# Mutating an antibody Fv against a Uma2 family endonuclease

The target is a Uma2 family endonuclease from Cyanophyceae.

Target sequence: MVVEVVSTNWDDDYYTKQGKYEGIGIPEYWVVDYLGLGAKKFTGNPKQPTISIYQLIDGEYQVTQFRSSDRILSATFPELNLTAEQIFQAGGLPT

Starting Fv, numbered sequentially along each chain: VH: EVQLQESGPSLVKPSQTLSLTCSVTGDSVTSGSRSWIRKFPGNKLEYMGYIRSSGSTNYHPSLKSRISITRDTSKNQYYLQLNSVTTEDTATYYCASSGLTVWGAGTTVTVSS VL: DIVLTQSPATLSVTPGDSVSLSCRASQSIGGYLHWYQQKSHESPRLLIKYARTLESGIPSRFSGSGSGTDFTLSINSVETEDFGMYFCQQTLTLISTFGGGTKLEIK

Structure prediction before any mutation:
């Protein structure tokens, strides 16, 4: 499994790296867009913080997007009991 | 609404090439990965390989030297070729869609002299 | 290779019984396990995906559990249409593998 955190260069995460990881066969790929920087097709309309999880199915990625109070569904971590907002809050800067 | 149907010979002689066709209706053959699976006598299933929407393929390692999966987008079909068959290739062959959510009806192929 | 071992090979039950079918992986596969039913003269049918998620249209008497190496398909109150073969499949690797199957038959 691979996790990428989105910065200002978000097209790399949603396009270039997604294609690379699909090609080499990474079973699960996460794009964590804390600030909702990606285009609306990735982050919603209106844009909001989004976790995109790509599952490899017969060699091709299928995406599920998680926002707000959505519970994360991960085949790698089937016991995981976190919402998207809980992950974003945990990723905040410590004071 | 998506349907898959296998076609091809029911009897193939040892050392020949097994060639099967999967006809796809209700969806484009390029909409997702397309798979071949076989079931041996005794109910053992084997995932043979797939062709991606891009046209690239992956094959079961034990078959890699003799298998080919191809497609024809104008006919909306994809194909299995298995070279140098033996009696151990006797099975029911299925084509299937991405995630194995839709299966063809299967076609039984016997390899015998 | 990831080997999936299904047990028992055959399970004889009376309609109304509740049953559990086992699938064990030779190494951890997380939740990358799926369950299929195949009745006589039919193609396989997806029942459970990712160990626990019921496929749309599958009766709620079917459920899946487990993660890692040990997985269970449960059928609460077997019905006559449930008799047939059951297979598990792992999809952690690019070319997936199937278990040897469990035959559910009437006692």
């Amino acid at each position: 499994m691979v996790v990428e955190v989105v910065s200002t260069n978000w097209d790399d995460d949603y396009y270039t790296k997604q294609g690379k990881y699909e090609g080499i066969g990474i079973p699960e790929y996460w794009v964590v867009d804390y600030l909702g920087l990606g285009a609306k097709k990735f982050t919603g309309n209106p844009k909001q913080p989004t976790i995109s999880i790509y599952q490899l199915i017969d060699g091709e990625y299928q995406v599920t997007q998680f926002r707000s109070s959505d519970r994360i569904l991960s085949a790698t971590f089937p016991e995981l009991n976190l919402t998207a907002e809980q992950i974003f809050q945990a990723g905040g800067l410590p004071t | 609404e998506v349907q898959l149907q296998e076609s091809g010979p029911s009897l193939v002689k040892p050392s020949q090439t097994l060639s099967l066709t999967c006809s796809v209706t209700g969806d484009s053959v390029t909409s997702g990965s397309r798979s071949w699976i076989r079931k041996f006598p005794g109910n053992k299933l084997e995932y043979m390989g797939y062709i991606r929407s891009s046209g690239s393929t992956n094959y079961h390692p034990s078959l890699k030297s003799r298998i080919s999966i191809t497609r024809d987008t104008s006919k909306n079909q994809y194909y299995l070729q298995l070279n140098s068959v033996t009696t151990e290739d006797t099975a029911t062959y299925y084509c299937a869609s991405s995630g194995l959510t839709v299966w063809g009806a299967g076609t039984t192929v016997t390899v015998s002299s | 290779d990831i080997v999936l071992t299904q047990s028992p090979a055959t399970l004889s039950v009376t309609p109304g019984d509740s049953v559990s079918l086992s699938c064990r992986a030779s190494q951890s596969i997380g939740g990358y396990l799926h369950w299929y039913q195949q009745k006589s003269h039919e193609s396989p049918r997806l029942l459970i995906k990712y160990a626990r998620t019921l496929e749309s249209g599958i009766p709620s008497r079917f459920s899946g559990s487990g993660s890692g190496t040990d997985f269970t398909l449960s059928i609460n109150s077997v019905e006559t249409e449930d008799f047939g073969m059951y297979f598990c499949q792992q999809t952690l690797t690019l070319i997936s593998t199937f278990g040897g199957g469990t035959k559910l038959e009437i006692k």

All structures here are computer models, and every effect on binding is predicted from them rather than measured.

## VH leucine 100 to tyrosine and VL tyrosine 50 to threonine

What happens when one chain gains a ring and the other gives one up? VH Leu100, in CDR-H3, grazes the target's Asp58, while VL Tyr50, in CDR-L2, rests against its Ala75.

The variant ranks far worse, and the starting design remains the baseline. The model cannot place it reliably, and either mutation could be responsible.

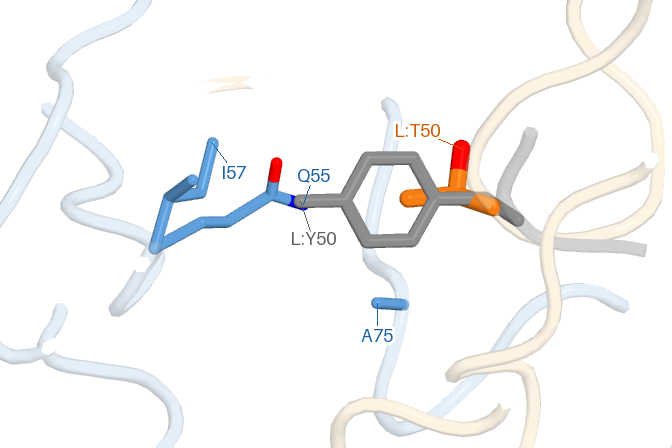
VL tyrosine 50 to threonine near the target's Gln55, Ile57 and Ala75, with the old side chain gray, the new one orange and target residues blue. Only one of the repeated predictions is pictured each time, with dashes for its possible hydrogen bonds; the text goes by what most predictions agree on, which may be fewer bonds.

## VH serine 33 to glycine

How much does this small side chain matter? Ser33, in CDR-H1, lies against the target's Asp58 and hydrogen bonds to its backbone. It also bonds to target Glu60 through both its own backbone and its hydroxyl.

Glycine is predicted to impair binding and is dropped. No dependable complex emerges, but losing the hydroxyl probably costs polar support for these acidic residues.

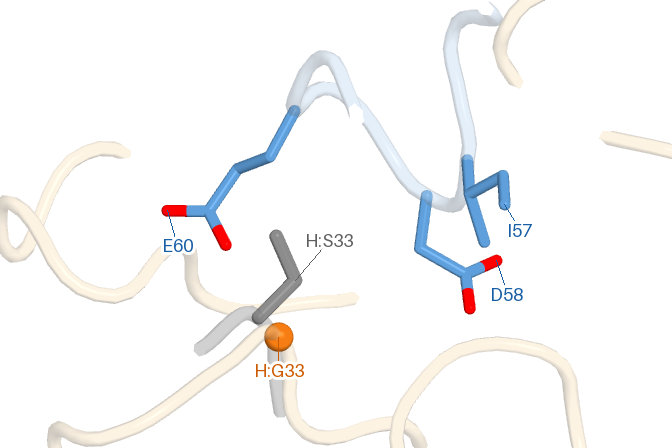
VH serine 33 to glycine, with the target's Ile57, Asp58 and Glu60.

## VH serine 98 to asparagine

What does an amide do in CDR-H3? Ser98 only brushes the target's Ile57 and Asp58.

The ranking is essentially unchanged, so the baseline stays. Asn98 makes no consistent target contact, and neighboring VH Gly99 loses its backbone hydrogen bond to Asp58. That bond may not be essential by itself.

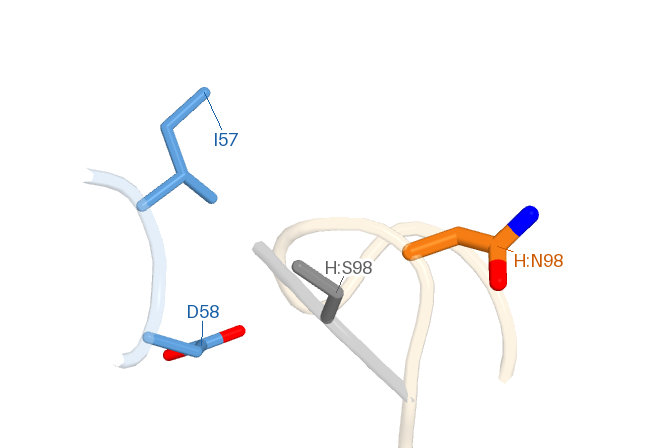
VH serine 98 to asparagine, with the target's Ile57 and Asp58.

## VH glycine 99 to lysine

How does a positive charge fare beside an aspartate? Gly99, in CDR-H3, hydrogen bonds through its backbone to the target's Asp58.

The predicted loss is large, and glycine stays. There is no trustworthy structure to inspect. Despite the complementary charge, lysine may lack room or disturb a backbone shape that glycine allows.

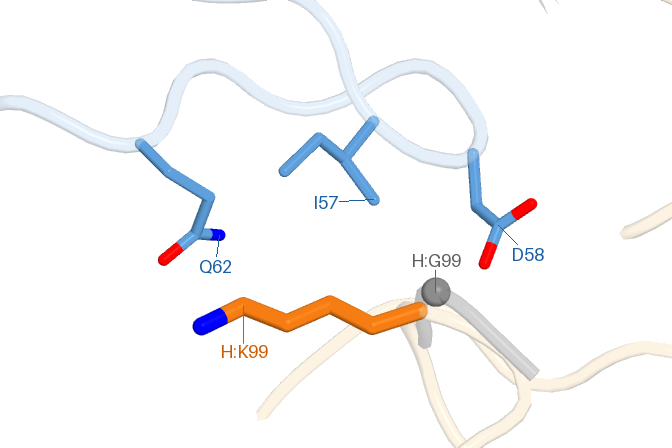
VH glycine 99 to lysine, with the target's Ile57, Asp58 and Gln62.

## VH tyrosine 50 to valine

What if a branched side chain replaces this CDR-H2 ring? Tyr50 lies across the target's Asp58 and Gly59.

Valine ranks worse and is set aside. It hardly reaches either residue, and its neighbors rearrange. VH Ser33 and Ser35 gain hydrogen bonds to Asp58, but Ser33 loses its packing there and its side-chain bond to target Glu60. VH Arg52 trades packing against Glu60 for the target's Glu22. The broad ring seems to keep this target loop seated.

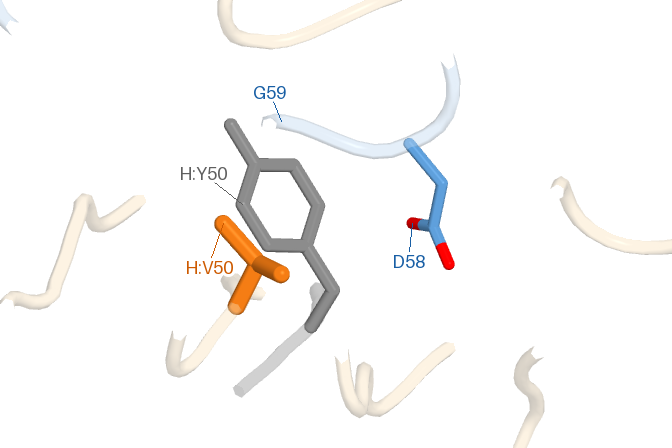
VH tyrosine 50 to valine, with the target's Asp58 and Gly59.

## VH leucine 100 to asparagine

Does polarity matter at this CDR-H3 position? Leu100 makes only glancing contact with the target's Asp58.

Predicted binding holds steady, and the baseline keeps leucine. Asn100 touches Asp58 just as lightly, while VL Leu94 picks up contact with target Leu56. Neither side chain at position 100 appears to contribute much directly.

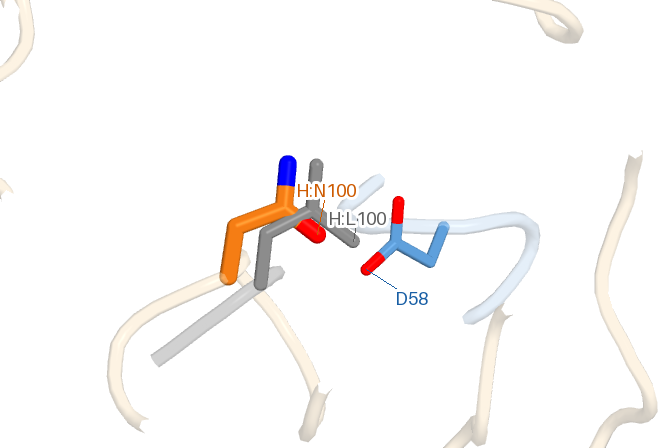
VH leucine 100 to asparagine, with the target's Asp58.

## VH glycine 99 to phenylalanine

What about an uncharged ring here? Gly99 meets the target's Asp58 through a backbone hydrogen bond.

This variant ranks far worse and is discarded, with no reliable placement. Since lysine and phenylalanine both carry large penalties, bulk or backbone geometry is a likelier cause than charge.

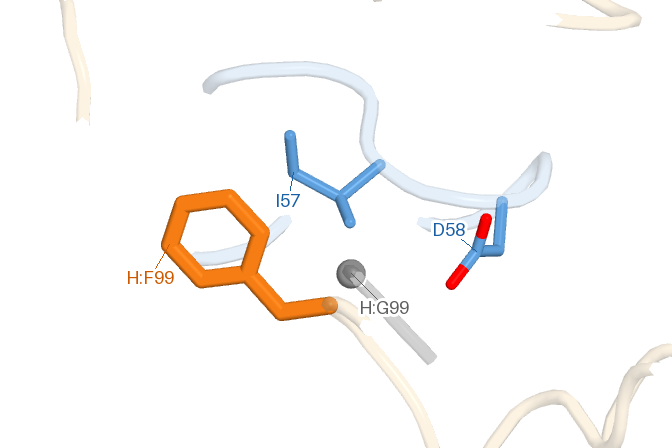
VH glycine 99 to phenylalanine, with the target's Ile57 and Asp58.

## VH serine 35 to glycine and VH glycine 99 to alanine

What do two small changes around the target's Asp58 do? Ser35, in CDR-H1, skims that residue, and Gly99 bonds to it.

The pair brings a predicted loss and is not kept. The binding geometry is uncertain. Even a methyl group may be unwelcome at 99, but the Ser35 mutation could equally explain the result.

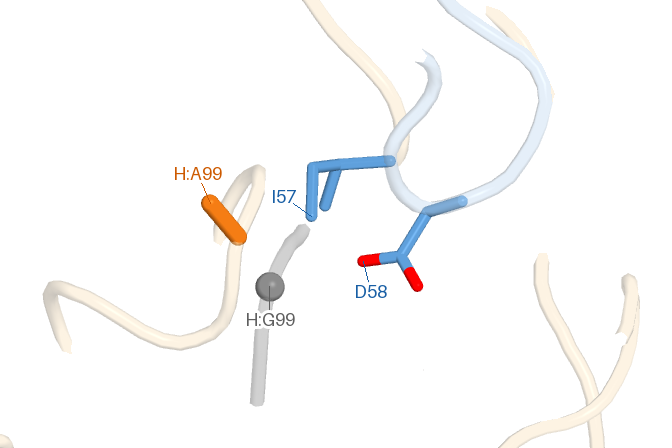
VH glycine 99 to alanine, with the target's Ile57 and Asp58.

## VL tyrosine 50 to asparagine

How does a short amide compare with this CDR-L2 ring? Tyr50 sits against the target's Ala75.

Asparagine is predicted to improve binding and enters the baseline. It keeps the Ala75 contact and adds a hydrogen bond to target Gln55, although VL Leu94 loses contact with target Gly25. Amides can both donate and accept hydrogen bonds, and this pairing probably explains the gain.

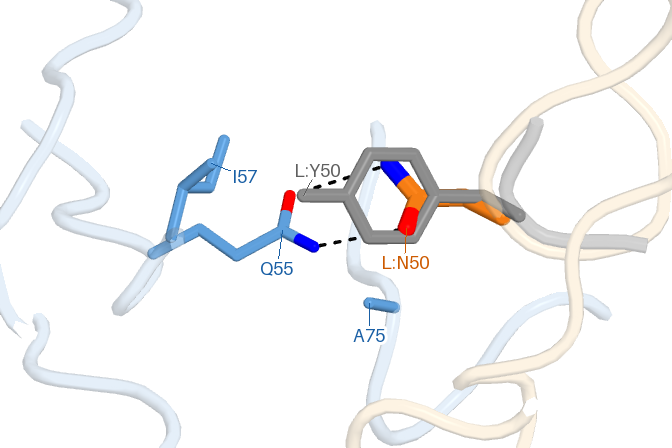
VL tyrosine 50 to asparagine, with the target's Gln55, Ile57 and Ala75.

## VL glycine 31 to histidine

What does adding a side chain do at this point in CDR-L1? Gly31 forms a backbone-to-backbone hydrogen bond with the target's Ala75.

Histidine ranks far worse, so glycine remains. The model settles on no convincing complex. Such a bond needs the two backbones close together, and an imidazole ring plausibly gets in the way.

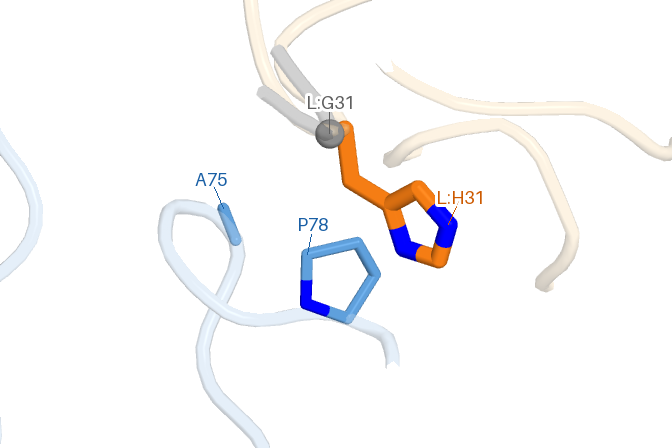
VL glycine 31 to histidine, with the target's Ala75 and Pro78.

## VH glycine 99 to serine and VL arginine 52 to threonine

How do hydroxyls fare at these two sites? VH Gly99 bonds to the target's Asp58. VL Arg52, in CDR-L2, lies along target Pro78 and Glu79 and forms a salt bridge with the latter.

The result is a large predicted loss, with no credible structure, and the baseline stands. Removing the salt bridge and giving position 99 a side chain are both plausible causes.

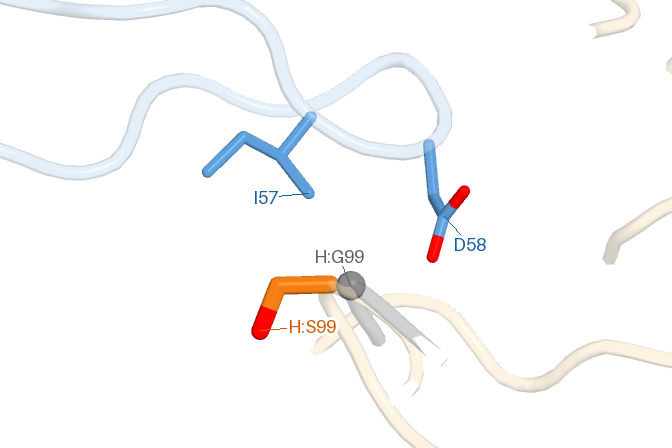
VH glycine 99 to serine, with the target's Ile57 and Asp58.

## VL glycine 30 to phenylalanine

What does a ring do at this CDR-L1 glycine? Gly30 lightly touches the target's Ala75, Thr76 and Pro78.

The variant ranks better and becomes the baseline. Phe30 settles against Thr76, while VL Tyr32 loses its hydrogen bond to target Glu28. Unlike Gly31, this glycine apparently has space beside it, and the added packing seems to outweigh the lost bond.

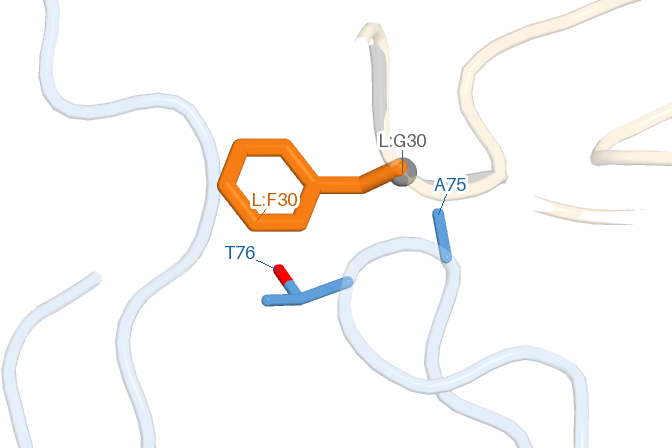
VL glycine 30 to phenylalanine, with the target's Ala75 and Thr76.

## VL tyrosine 32 to phenylalanine and VL asparagine 50 to tyrosine

What follows from removing a hydroxyl and restoring the original ring at 50? Tyr32, in CDR-L1, contacts the target's Pro27, Gln55, Ala75 and Thr76, hydrogen bonding to Thr76. Asn50 bonds to Gln55 and touches Ala75.

The combination is predicted to impair binding and is dropped. Phe32 retains only Pro27 and Ala75, and Tyr50 leans on Gln55 and Ala75 without a hydrogen bond. Reversing the earlier gain at 50 probably contributes, though Phe32's share is unknown.

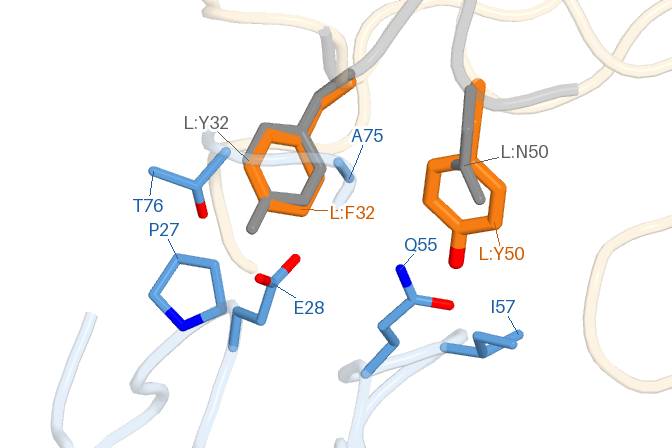
VL tyrosine 32 to phenylalanine and VL asparagine 50 to tyrosine, with the target's Pro27, Glu28, Gln55, Ile57, Ala75 and Thr76.

## VH serine 53 to aspartate

How does a carboxylate compare with this CDR-H2 hydroxyl? Ser53 hydrogen bonds to the target's Glu60 through both backbone and side chain.

Aspartate ranks far worse, and serine stays. Asp53 keeps the backbone bond but presses a negative charge against Glu60, and VH Ser33 also loses its side-chain bond to that glutamate. Repulsion in place of hydrogen bonding is the likely reason.

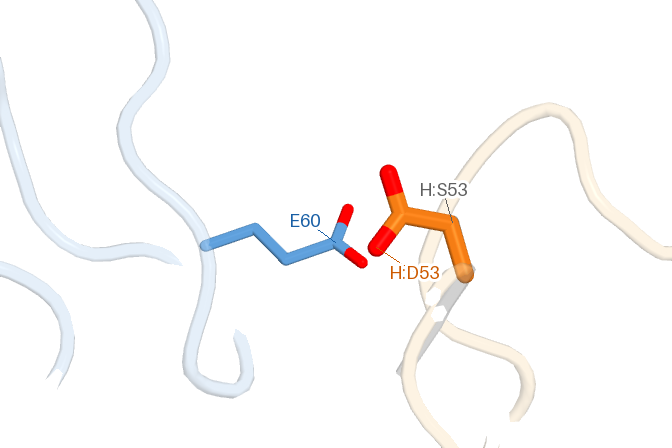
VH serine 53 to aspartate, with the target's Glu60.

## VL tyrosine 32 to phenylalanine and VL threonine 53 to isoleucine

What happens when both positions become more hydrophobic? Tyr32 contacts the target's Pro27, Gln55, Ala75 and Thr76 and hydrogen bonds to Thr76. Thr53, in CDR-L2, has no persistent target contact.

This time there is a predicted gain, and both mutations join the baseline. With VL Asn50 present, Phe32 gives up the hydrogen bond but keeps all of tyrosine's packing. Ile53 just reaches target Leu73. The ring seems to matter more than the hydroxyl, but the contacts do not clearly explain the gain, and neither mutation can be credited alone.

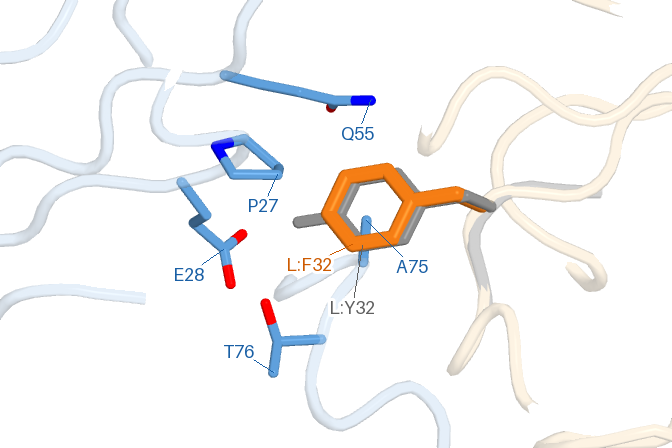
VL tyrosine 32 to phenylalanine, with the target's Pro27, Glu28, Gln55, Ala75 and Thr76.

## VL leucine 92 to proline

How does proline behave in CDR-L3? Leu92 nestles against the target's Pro27.

It ranks worse and is not carried forward. Pro92 only grazes Pro27. Farther away, target Glu79 loses its salt bridge with VL Arg52 and its hydrogen bond with VL Ser67, while Arg52 gains a bond to the backbone of target Pro78. A shorter, stiffer residue may shift how the whole VL sits.

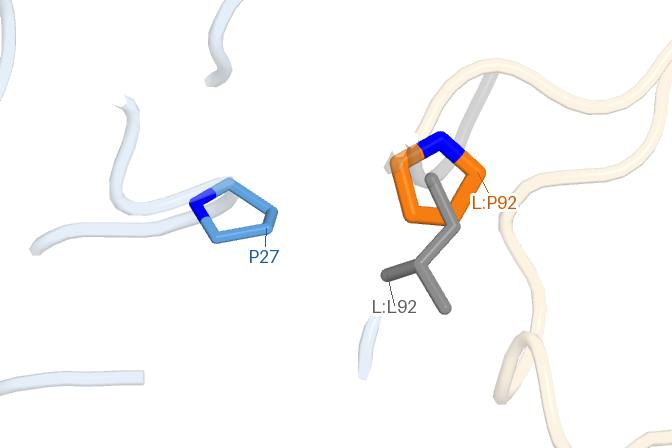
VL leucine 92 to proline, with the target's Pro27.

## VH arginine 52 to leucine and VH glycine 99 to phenylalanine

What do two hydrophobic residues do along the target's acidic loop? Arg52, in CDR-H2, lies against target Gly59 and Glu60 and bonds to the Gly59 backbone. Gly99 bonds to target Asp58.

The pair is predicted to impair binding severely, yields no reliable complex and is discarded. Phe99 alone already caused a large predicted loss, so this reveals little about Leu52.

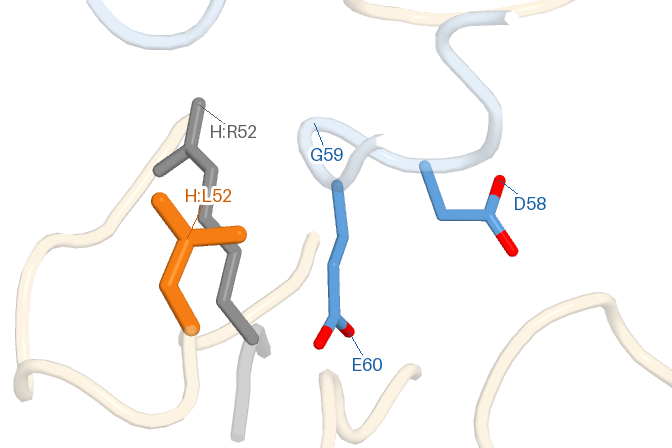
VH arginine 52 to leucine, with the target's Asp58, Gly59 and Glu60.

## VH serine 54 to glycine

What does this CDR-H2 serine contribute? Ser54 sits at the fringe of the target's Glu60.

The variant ranks about the same, leaving the baseline in place. Gly54 makes similarly faint contact, suggesting that this hydroxyl does little at the interface.

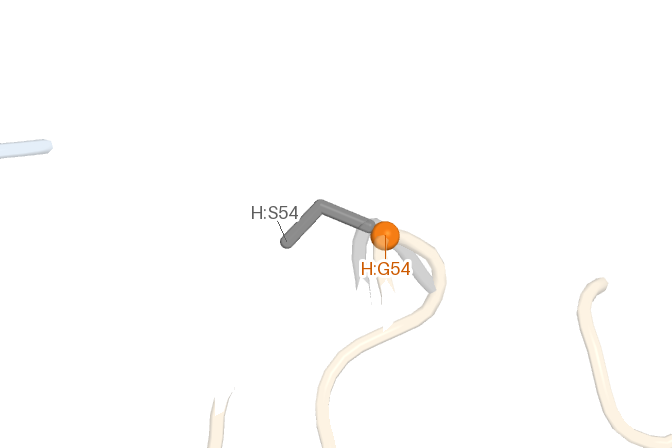
VH serine 54 to glycine, with no target residue near enough to be drawn.

## The final design and what this target wants

The best design ranks far better than the start, with a moderately confident predicted interface. Its mutations are all in VL: glycine 30 to phenylalanine, tyrosine 32 to phenylalanine, tyrosine 50 to asparagine and threonine 53 to isoleucine.

Final sequence: VH: EVQLQESGPSLVKPSQTLSLTCSVTGDSVTSGSRSWIRKFPGNKLEYMGYIRSSGSTNYHPSLKSRISITRDTSKNQYYLQLNSVTTEDTATYYCASSGLTVWGAGTTVTVSS VL: DIVLTQSPATLSVTPGDSVSLSCRASQSIFGFLHWYQQKSHESPRLLIKNARILESGIPSRFSGSGSGTDFTLSINSVETEDFGMYFCQQTLTLISTFGGGTKLEIK

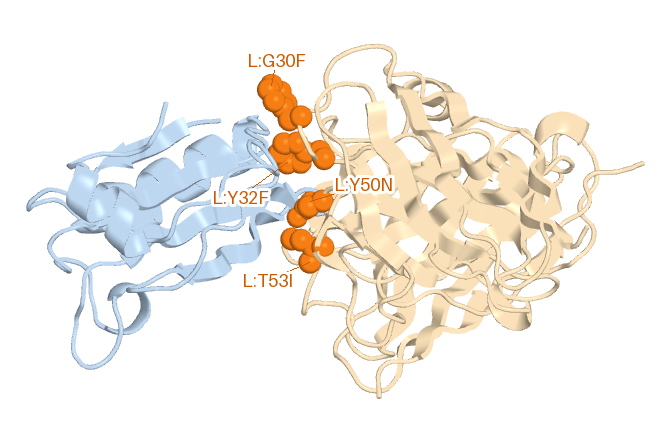
The final complex, with the target pale blue, the binder pale orange and side chains that differ from the start as orange spheres.

Around the target's Asp58, Gly59 and Glu60, the predictions favor the original VH arrangement: small hydrogen bond donors at Ser33 and Ser53, a broad ring at Tyr50 and glycine at 99. VH Tyr47 and Arg52 also hydrogen bond to this loop, though neither is tested alone. VH positions 54, 98 and 100 look more forgiving.

On VL, the predictions favor an aromatic at 30 against target Thr76, an amide at 50 for Gln55, leucine at 92 against Pro27, and glycine at 31 beside the Ala75 backbone. Phe32, spanning the target's Pro27, Gln55, Ala75 and Thr76, is favored together with Ile53. VL Arg52 and Ser67 supply a positive charge and a hydrogen bond to target Glu79.

The predictions argue against bulk at VH 99 or VL 31, negative charge beside the target's Glu60, trimming VH Ser33 or Tyr50, and proline at VL 92.